The target is the enamine deaminase RidA from Alphaproteobacteria, or possibly one domain of it: MPLSRGVAAGGFIFVSGQLGFGPDGELVEGGVSVQTQKTLLNIEAILQQAGATLDDVVKVTGWLASETDFPLFNEVYGAFFKFSPPARSMVVSKLLIPGALVELEAVAVCKT

We start from this minibinder of 87 residues: DYANMTPEEMMAEIEKIVEEAAKAGKKTKDRYKLYRLAAQKYFDFAAVLRKRIKDPNIDEKEREGYKEFLKNLKEIYLKMMAALLAQ

Backbone model:
């Protein structure tokens, strides 16, 4: 795919939309709860390569395959963004990867 | 690199992180960071174990041992996530 997983520019790190892919390249089992967990961990793994963590995220944009998943998605999301939650936009949309229930992209502040 | 870790080493690493998280105060950044670290390790170790399970060159006793260990590891992960969500 013609994209970078993360791009640092202007004091920010822009993380491409992540899905709940495990290290084996398969979507994790366990529905929107486990897919959200892995999606957020994938974002953090990218941030960690730039010396940042989820605590440095200031904006999240997200897509859910179904509105009925929002309460369970939001429960997991809140646990991962317990402290200083970022600005957030969420919508329902068809996702490009079959079986994907959630996709998130993030913007974080660079560490010096 | 996790490729050479034994199941016992994998379990010990996750248990150590979970113990450190338990010692950190409830609803602290340190506890949440440790839970996220343990979750990352779970998914990495599970992927390694699944690759070993699919290897046609191991014997069936080894394969069944990895399957049982993967089941035990998943149980620990699910308990950890339930505790995180309950905070």

The site spans helices and loops of the target, mixing hydrophobic residues such as L41 and F80 with the acids E44, D55 and E75. Along the binder's helix 2, K29 and Y32 rest on target F83, F43 lies across target V28, V34, K38 and L41, and K33, R36 and R50 form salt bridges. Helix 3 adds Y77, M81 and L85. Every structure and outcome here is computed, and none comes from an experiment.

Our first trial makes F43->Y and R50->N in helix 2, and predicted binding is weaker. The tyrosine still covers target V28, K38 and L41, but trades V34 for P23. The short, neutral asparagine gives up the arginine's salt bridge to target D24. Either could be costly, and we keep the starting design.

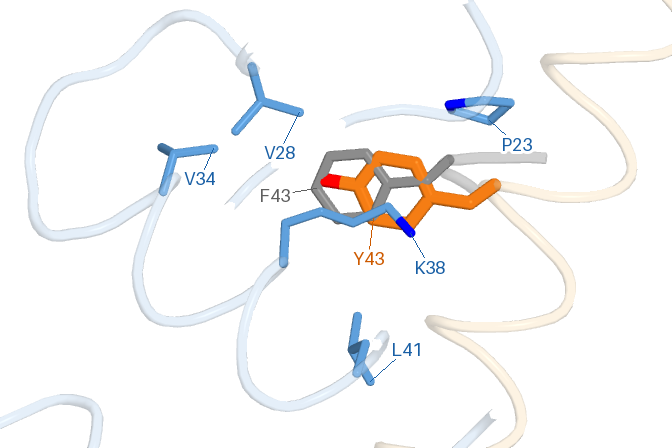
Binder F43->Y beside target P23, V28, V34, K38 and L41, with the old side chain gray, the new one orange and target residues blue. Here and below, any dashes link polar atoms that lie close in one sampled model; some don't hold up in repeat predictions, and the text doesn't count them.

Trial 2 pairs A39->L in helix 2 with L85->K in helix 3, and the result is superior by the score. Where the alanine grazed target L41, the leucine lightly reaches F80 too. The lysine lets go of target V76 but still lies against E75, now with a salt bridge, which plausibly suits an acidic neighbor. Both mutations carry forward into the best design so far.

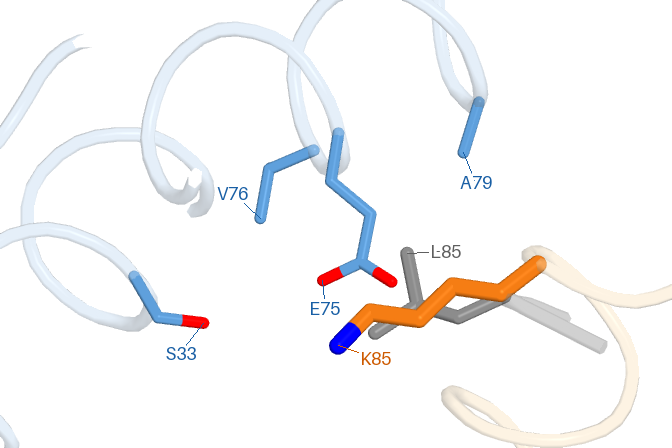
Binder L85->K with target S33, E75, V76 and A79.

Trial 3, with Q40->W and K85->H, is predicted to be strongly deleterious. The tryptophan in helix 2 adds target A45 to the glutamine's contact with L41. But histidine, shorter than lysine and mostly neutral, makes no salt bridge to target E75, and binder R36 loses target L54 and a bridge it had formed to D55. The extra packing apparently cannot cover those losses.

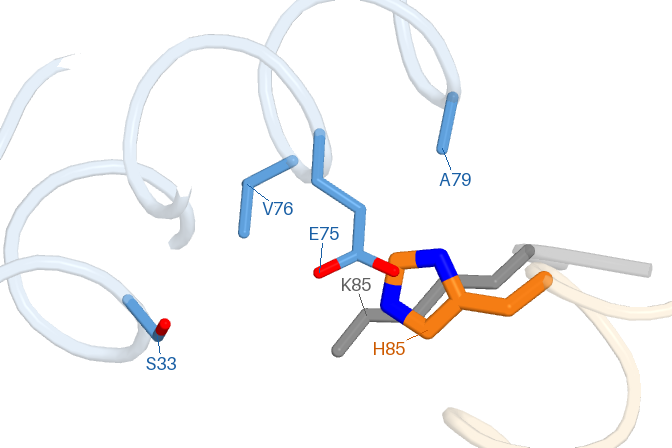
Binder K85->H with target S33, E75, V76 and A79.

With T28->V and R36->H in trial 4, predicted binding is much weaker. The valine settles on target F83, which the threonine only brushed. The arginine, though, was packing against target E44, L54 and F80 while bridging to both E44 and D55. Histidine keeps just F80 and a hydrogen bond to E44, probably lacking the reach and charge for more.

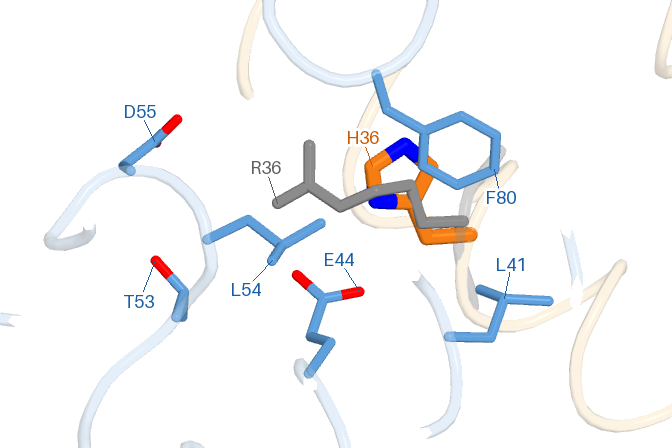
Binder R36->H with target L41, E44, T53, L54, D55 and F80.

Trial 5 combines E19->A and L39->A, and is inferior by the score. Position 19, in helix 1, has no lasting target contact either way. A39 rests on target L41 but falls short of F80, and binder K85 loses its salt bridge. That suggests the leucine is useful, although an indirect effect from position 19 remains possible.

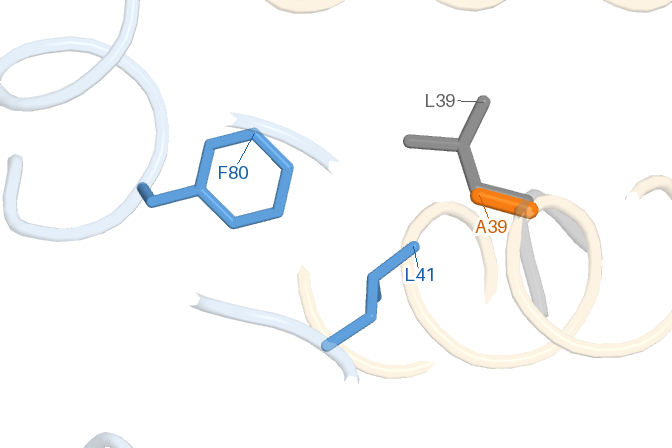
Binder L39->A with target L41 and F80.

In trial 6, Q40->I and M81->Q make predicted binding far weaker. The isoleucine lies on target L41 as the glutamine did, and in helix 3, Q81 replaces the methionine's packing on target Q37 with a hydrogen bond. As with tryptophan at position 40, binder R36 loses target L54 and D55, so the harm may come through this neighbor one helical turn away.

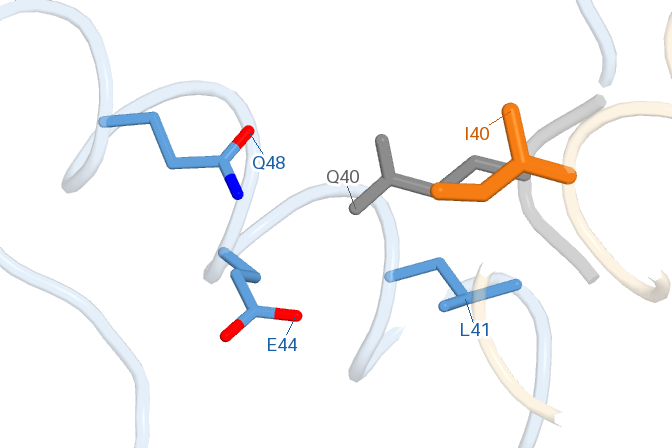
Binder Q40->I with target L41, E44 and Q48.

Trial 7 brings Q40->M and F43->M, a pair predicted to be deleterious. M40 adds target K38 to its contact with L41. M43 touches target Q37 and K38 but abandons V28, V34 and L41, so a flexible chain seems a poor substitute for the broad ring. Binder D44 gains a salt bridge to target K38, while binder K33 loses its bridge to D55.

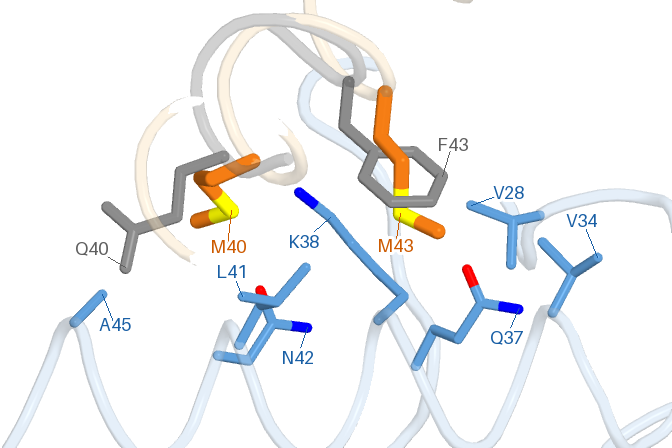
Binder F43->M and Q40->M with target V28, V34, Q37, K38, L41 and A45.

For K33->Q and M80->I in trial 8, predicted binding is stronger. In helix 2, the glutamine turns a salt bridge with target D55 into a hydrogen bond. Position 80, in helix 3, makes no steady target contact before or after, and binder A86 gains a backbone hydrogen bond to target K82. These contacts do not clearly explain the gain or say which mutation earns it. Both are kept, and this becomes the best design so far.

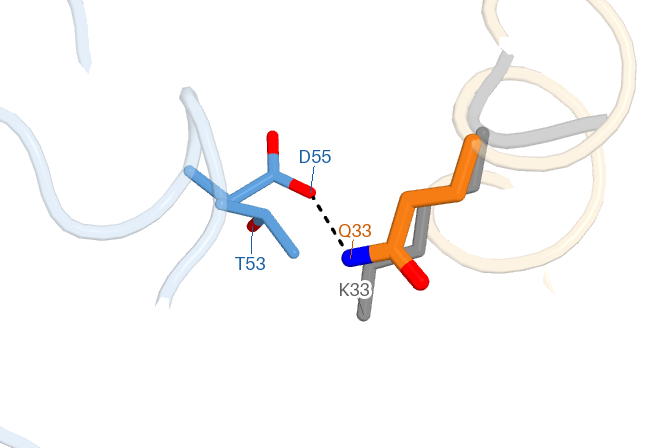
Binder K33->Q with target T53 and D55.

Trial 9, Q33->D with R36->H, is far inferior by the score. The variant cannot be placed on the target with confidence, so we have no new contacts to read. Chemically, it puts an acid where the glutamine bonded to target D55 and removes the arginine's charge, both likely unwelcome at this acidic patch.

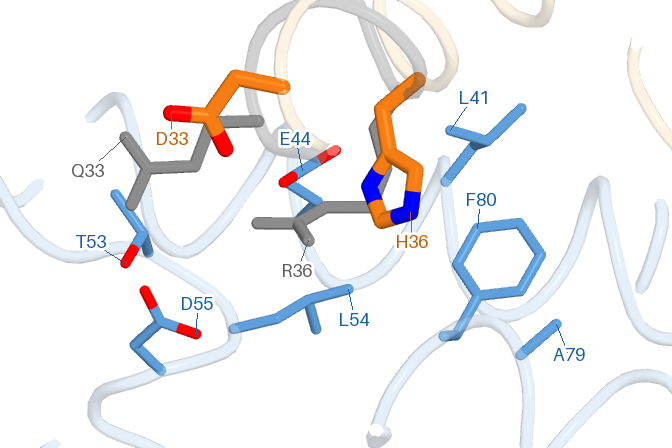
Binder R36->H and Q33->D with target L41, E44, T53, L54, D55 and F80.

Trial 10 restores two starting residues with L39->A and K85->L, and predicted binding is much weaker. The alanine loses target F80 and only skims L41. The leucine touches target E75 without a salt bridge, and the backbone hydrogen bonds from binder residues 84, 85 and 86 to target K82 disappear. This supports the pair from trial 2 without separating its members.

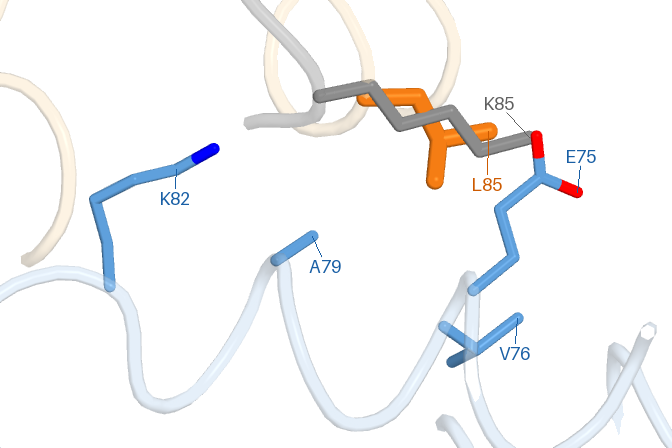
Binder K85->L with target E75, V76, A79 and K82.

L39->R and Y77->F, in trial 11, are together predicted to be highly deleterious, and no reliable pose emerges. We can only infer that arginine is ill suited to the leucine's hydrophobic spot on target L41 and F80. Phenylalanine, meanwhile, lacks the hydroxyl with which the tyrosine in helix 3 bonds to target Q37.

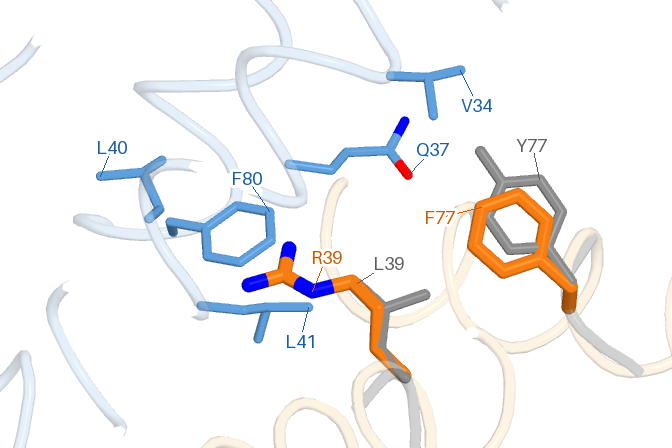
Binder L39->R and Y77->F, laid onto the earlier design's pose, with target V34, Q37, L40, L41 and F80.

Trial 12 makes L84->K at the end of helix 3 and A86->I in the loop beyond, and scores as far inferior. The lysine keeps the leucine's contact with target F80, and also packs against A79 and bonds to its backbone. Yet neither position retains its backbone hydrogen bond to target K82, and binder K85 stops packing on E75, which suggests the tail has shifted.

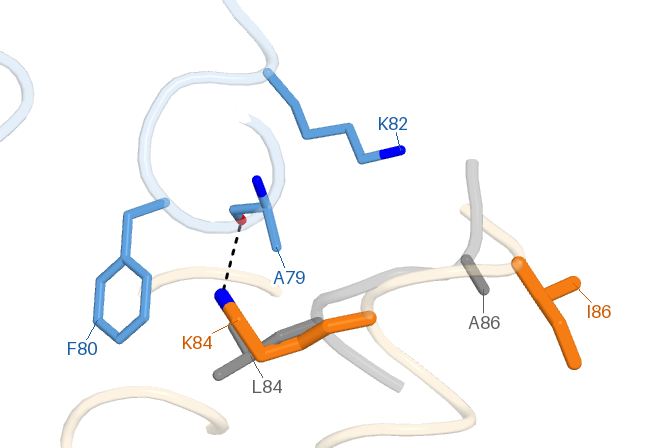
Binder L84->K and A86->I with target A79, F80 and K82.

When trial 13 combines F43->Y with K85->A, predicted binding is far weaker. The tyrosine keeps all of the phenylalanine's partners and adds a hydrogen bond to target Q37. The alanine loses the lysine's hold on target E75 and K82, and binder L39 and L84 both leave target F80. Position 85 is the likelier cause, though tyrosine also featured in the loss in trial 1.

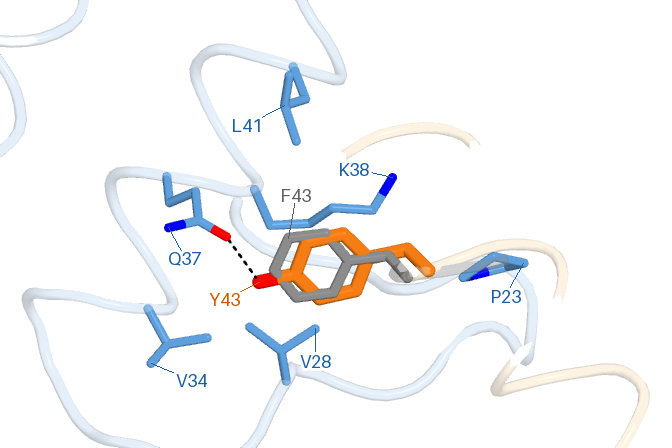
Binder F43->Y with target P23, V28, V34, Q37, K38 and L41.

In trial 14, L39->Y and D44->N are predicted to be strongly deleterious, and the binder's placement becomes uncertain. The aspartate in helix 2 was only grazing target P23, while the leucine sat against L41 and F80. A tyrosine may be too bulky there, but without a dependable structure that is conjecture.

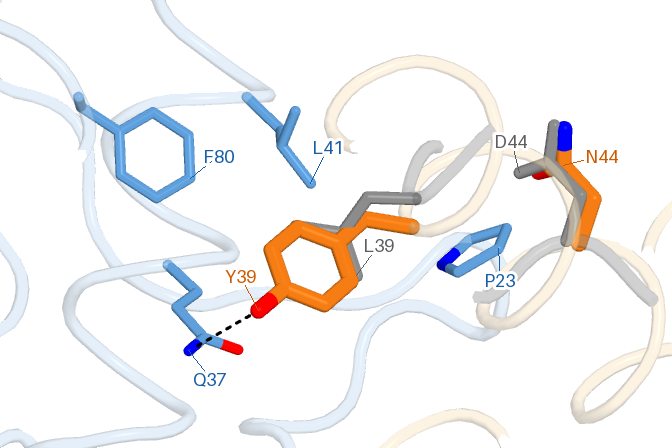
Binder L39->Y and D44->N with target P23, Q37, L41 and F80.

Trial 15 joins L84->K to Q87->N, and predicted binding is again much weaker. K84 keeps target F80 and the backbone bond to K82, and adds a bond to the backbone of A79. The terminal residue just brushes target K82 either way. Elsewhere, binder L39 loses target F80 and A86 loses K82. Both lysine variants fare poorly, hinting that leucine better suits this aromatic neighbor.

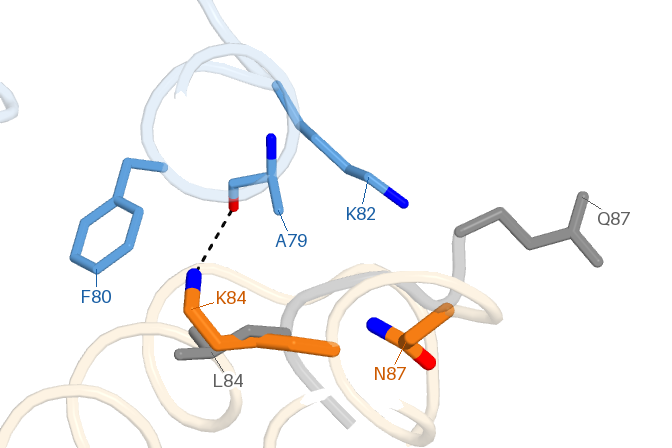
Binder L84->K and Q87->N with target A79, F80 and K82.

With Q33->N and R36->L, trial 16 is greatly inferior by the score. The shorter asparagine no longer reaches target D55, and the leucine retains only F80 of the arginine's partners. Binder K29 picks up a salt bridge to target D55 and Y32 moves onto F80, but these apparently cannot replace what is lost.

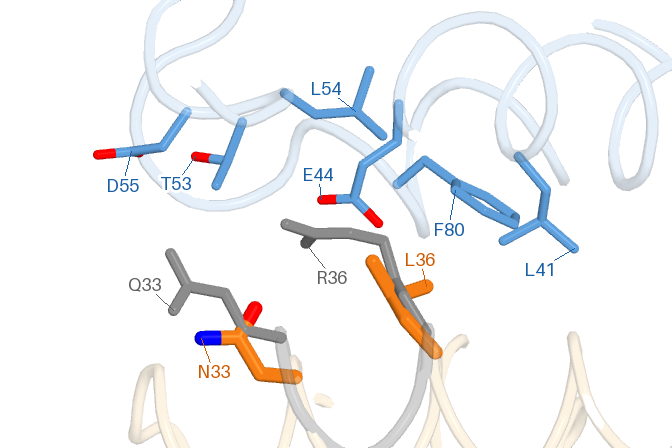
Binder R36->L and Q33->N with target L41, E44, T53, L54, D55 and F80.

Trial 17 makes T28->A and R36->S, which leave predicted binding far weaker and the pose unresolved. The threonine had little contact with target F83, so the likelier problem is serine, which has neither the arginine's length for packing nor its charge for target E44 and D55.

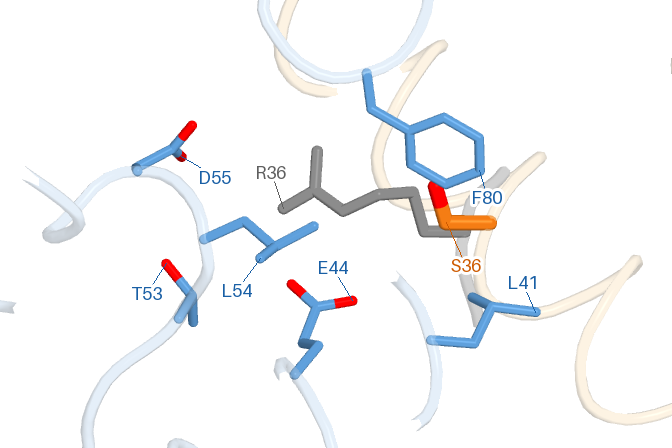
Binder R36->S with target L41, E44, T53, L54, D55 and F80.

The best design overall comes from trial 8 and carries K33->Q, A39->L, M80->I and L85->K. Its predicted binding is much stronger than at the start, and its interface is modelled with confidence.

Here is its sequence: DYANMTPEEMMAEIEKIVEEAAKAGKKTKDRYQLYRLALQKYFDFAAVLRKRIKDPNIDEKEREGYKEFLKNLKEIYLKIMAALKAQ

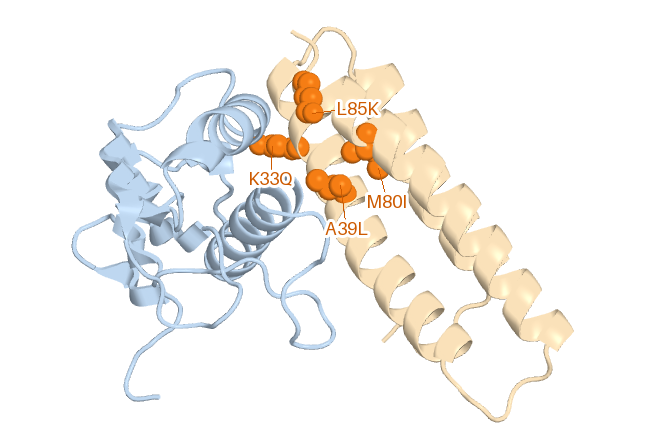
The whole final complex, with the target pale blue, the binder pale orange and the side chains that differ from the start as orange spheres.

So what does this target want? Since mutations always come in pairs, these are inferences, but the predictions favor long, positive side chains facing its acids: binder R36 for target E44 and D55, and binder K85 for target E75. Every variant replacing either fares much worse. Binder Q33 offers a neutral hydrogen bond to target D55, and the shorter asparagine and aspartate appear only in poorer designs.

For the hydrophobic surface, the predictions favor binder F43 across target V28, V34, K38 and L41, with leucines at binder positions 39 and 84 against target F80. They also favor keeping binder Y77 and M81 on target Q37, and a tail whose backbone can bond to target K82. They argue against small, charged or aromatic replacements for binder L39, lysine at 84, and hydrophobic replacements for binder Q40. Above all, they warn against gaining a local contact at the expense of the salt bridges from R36 and K85.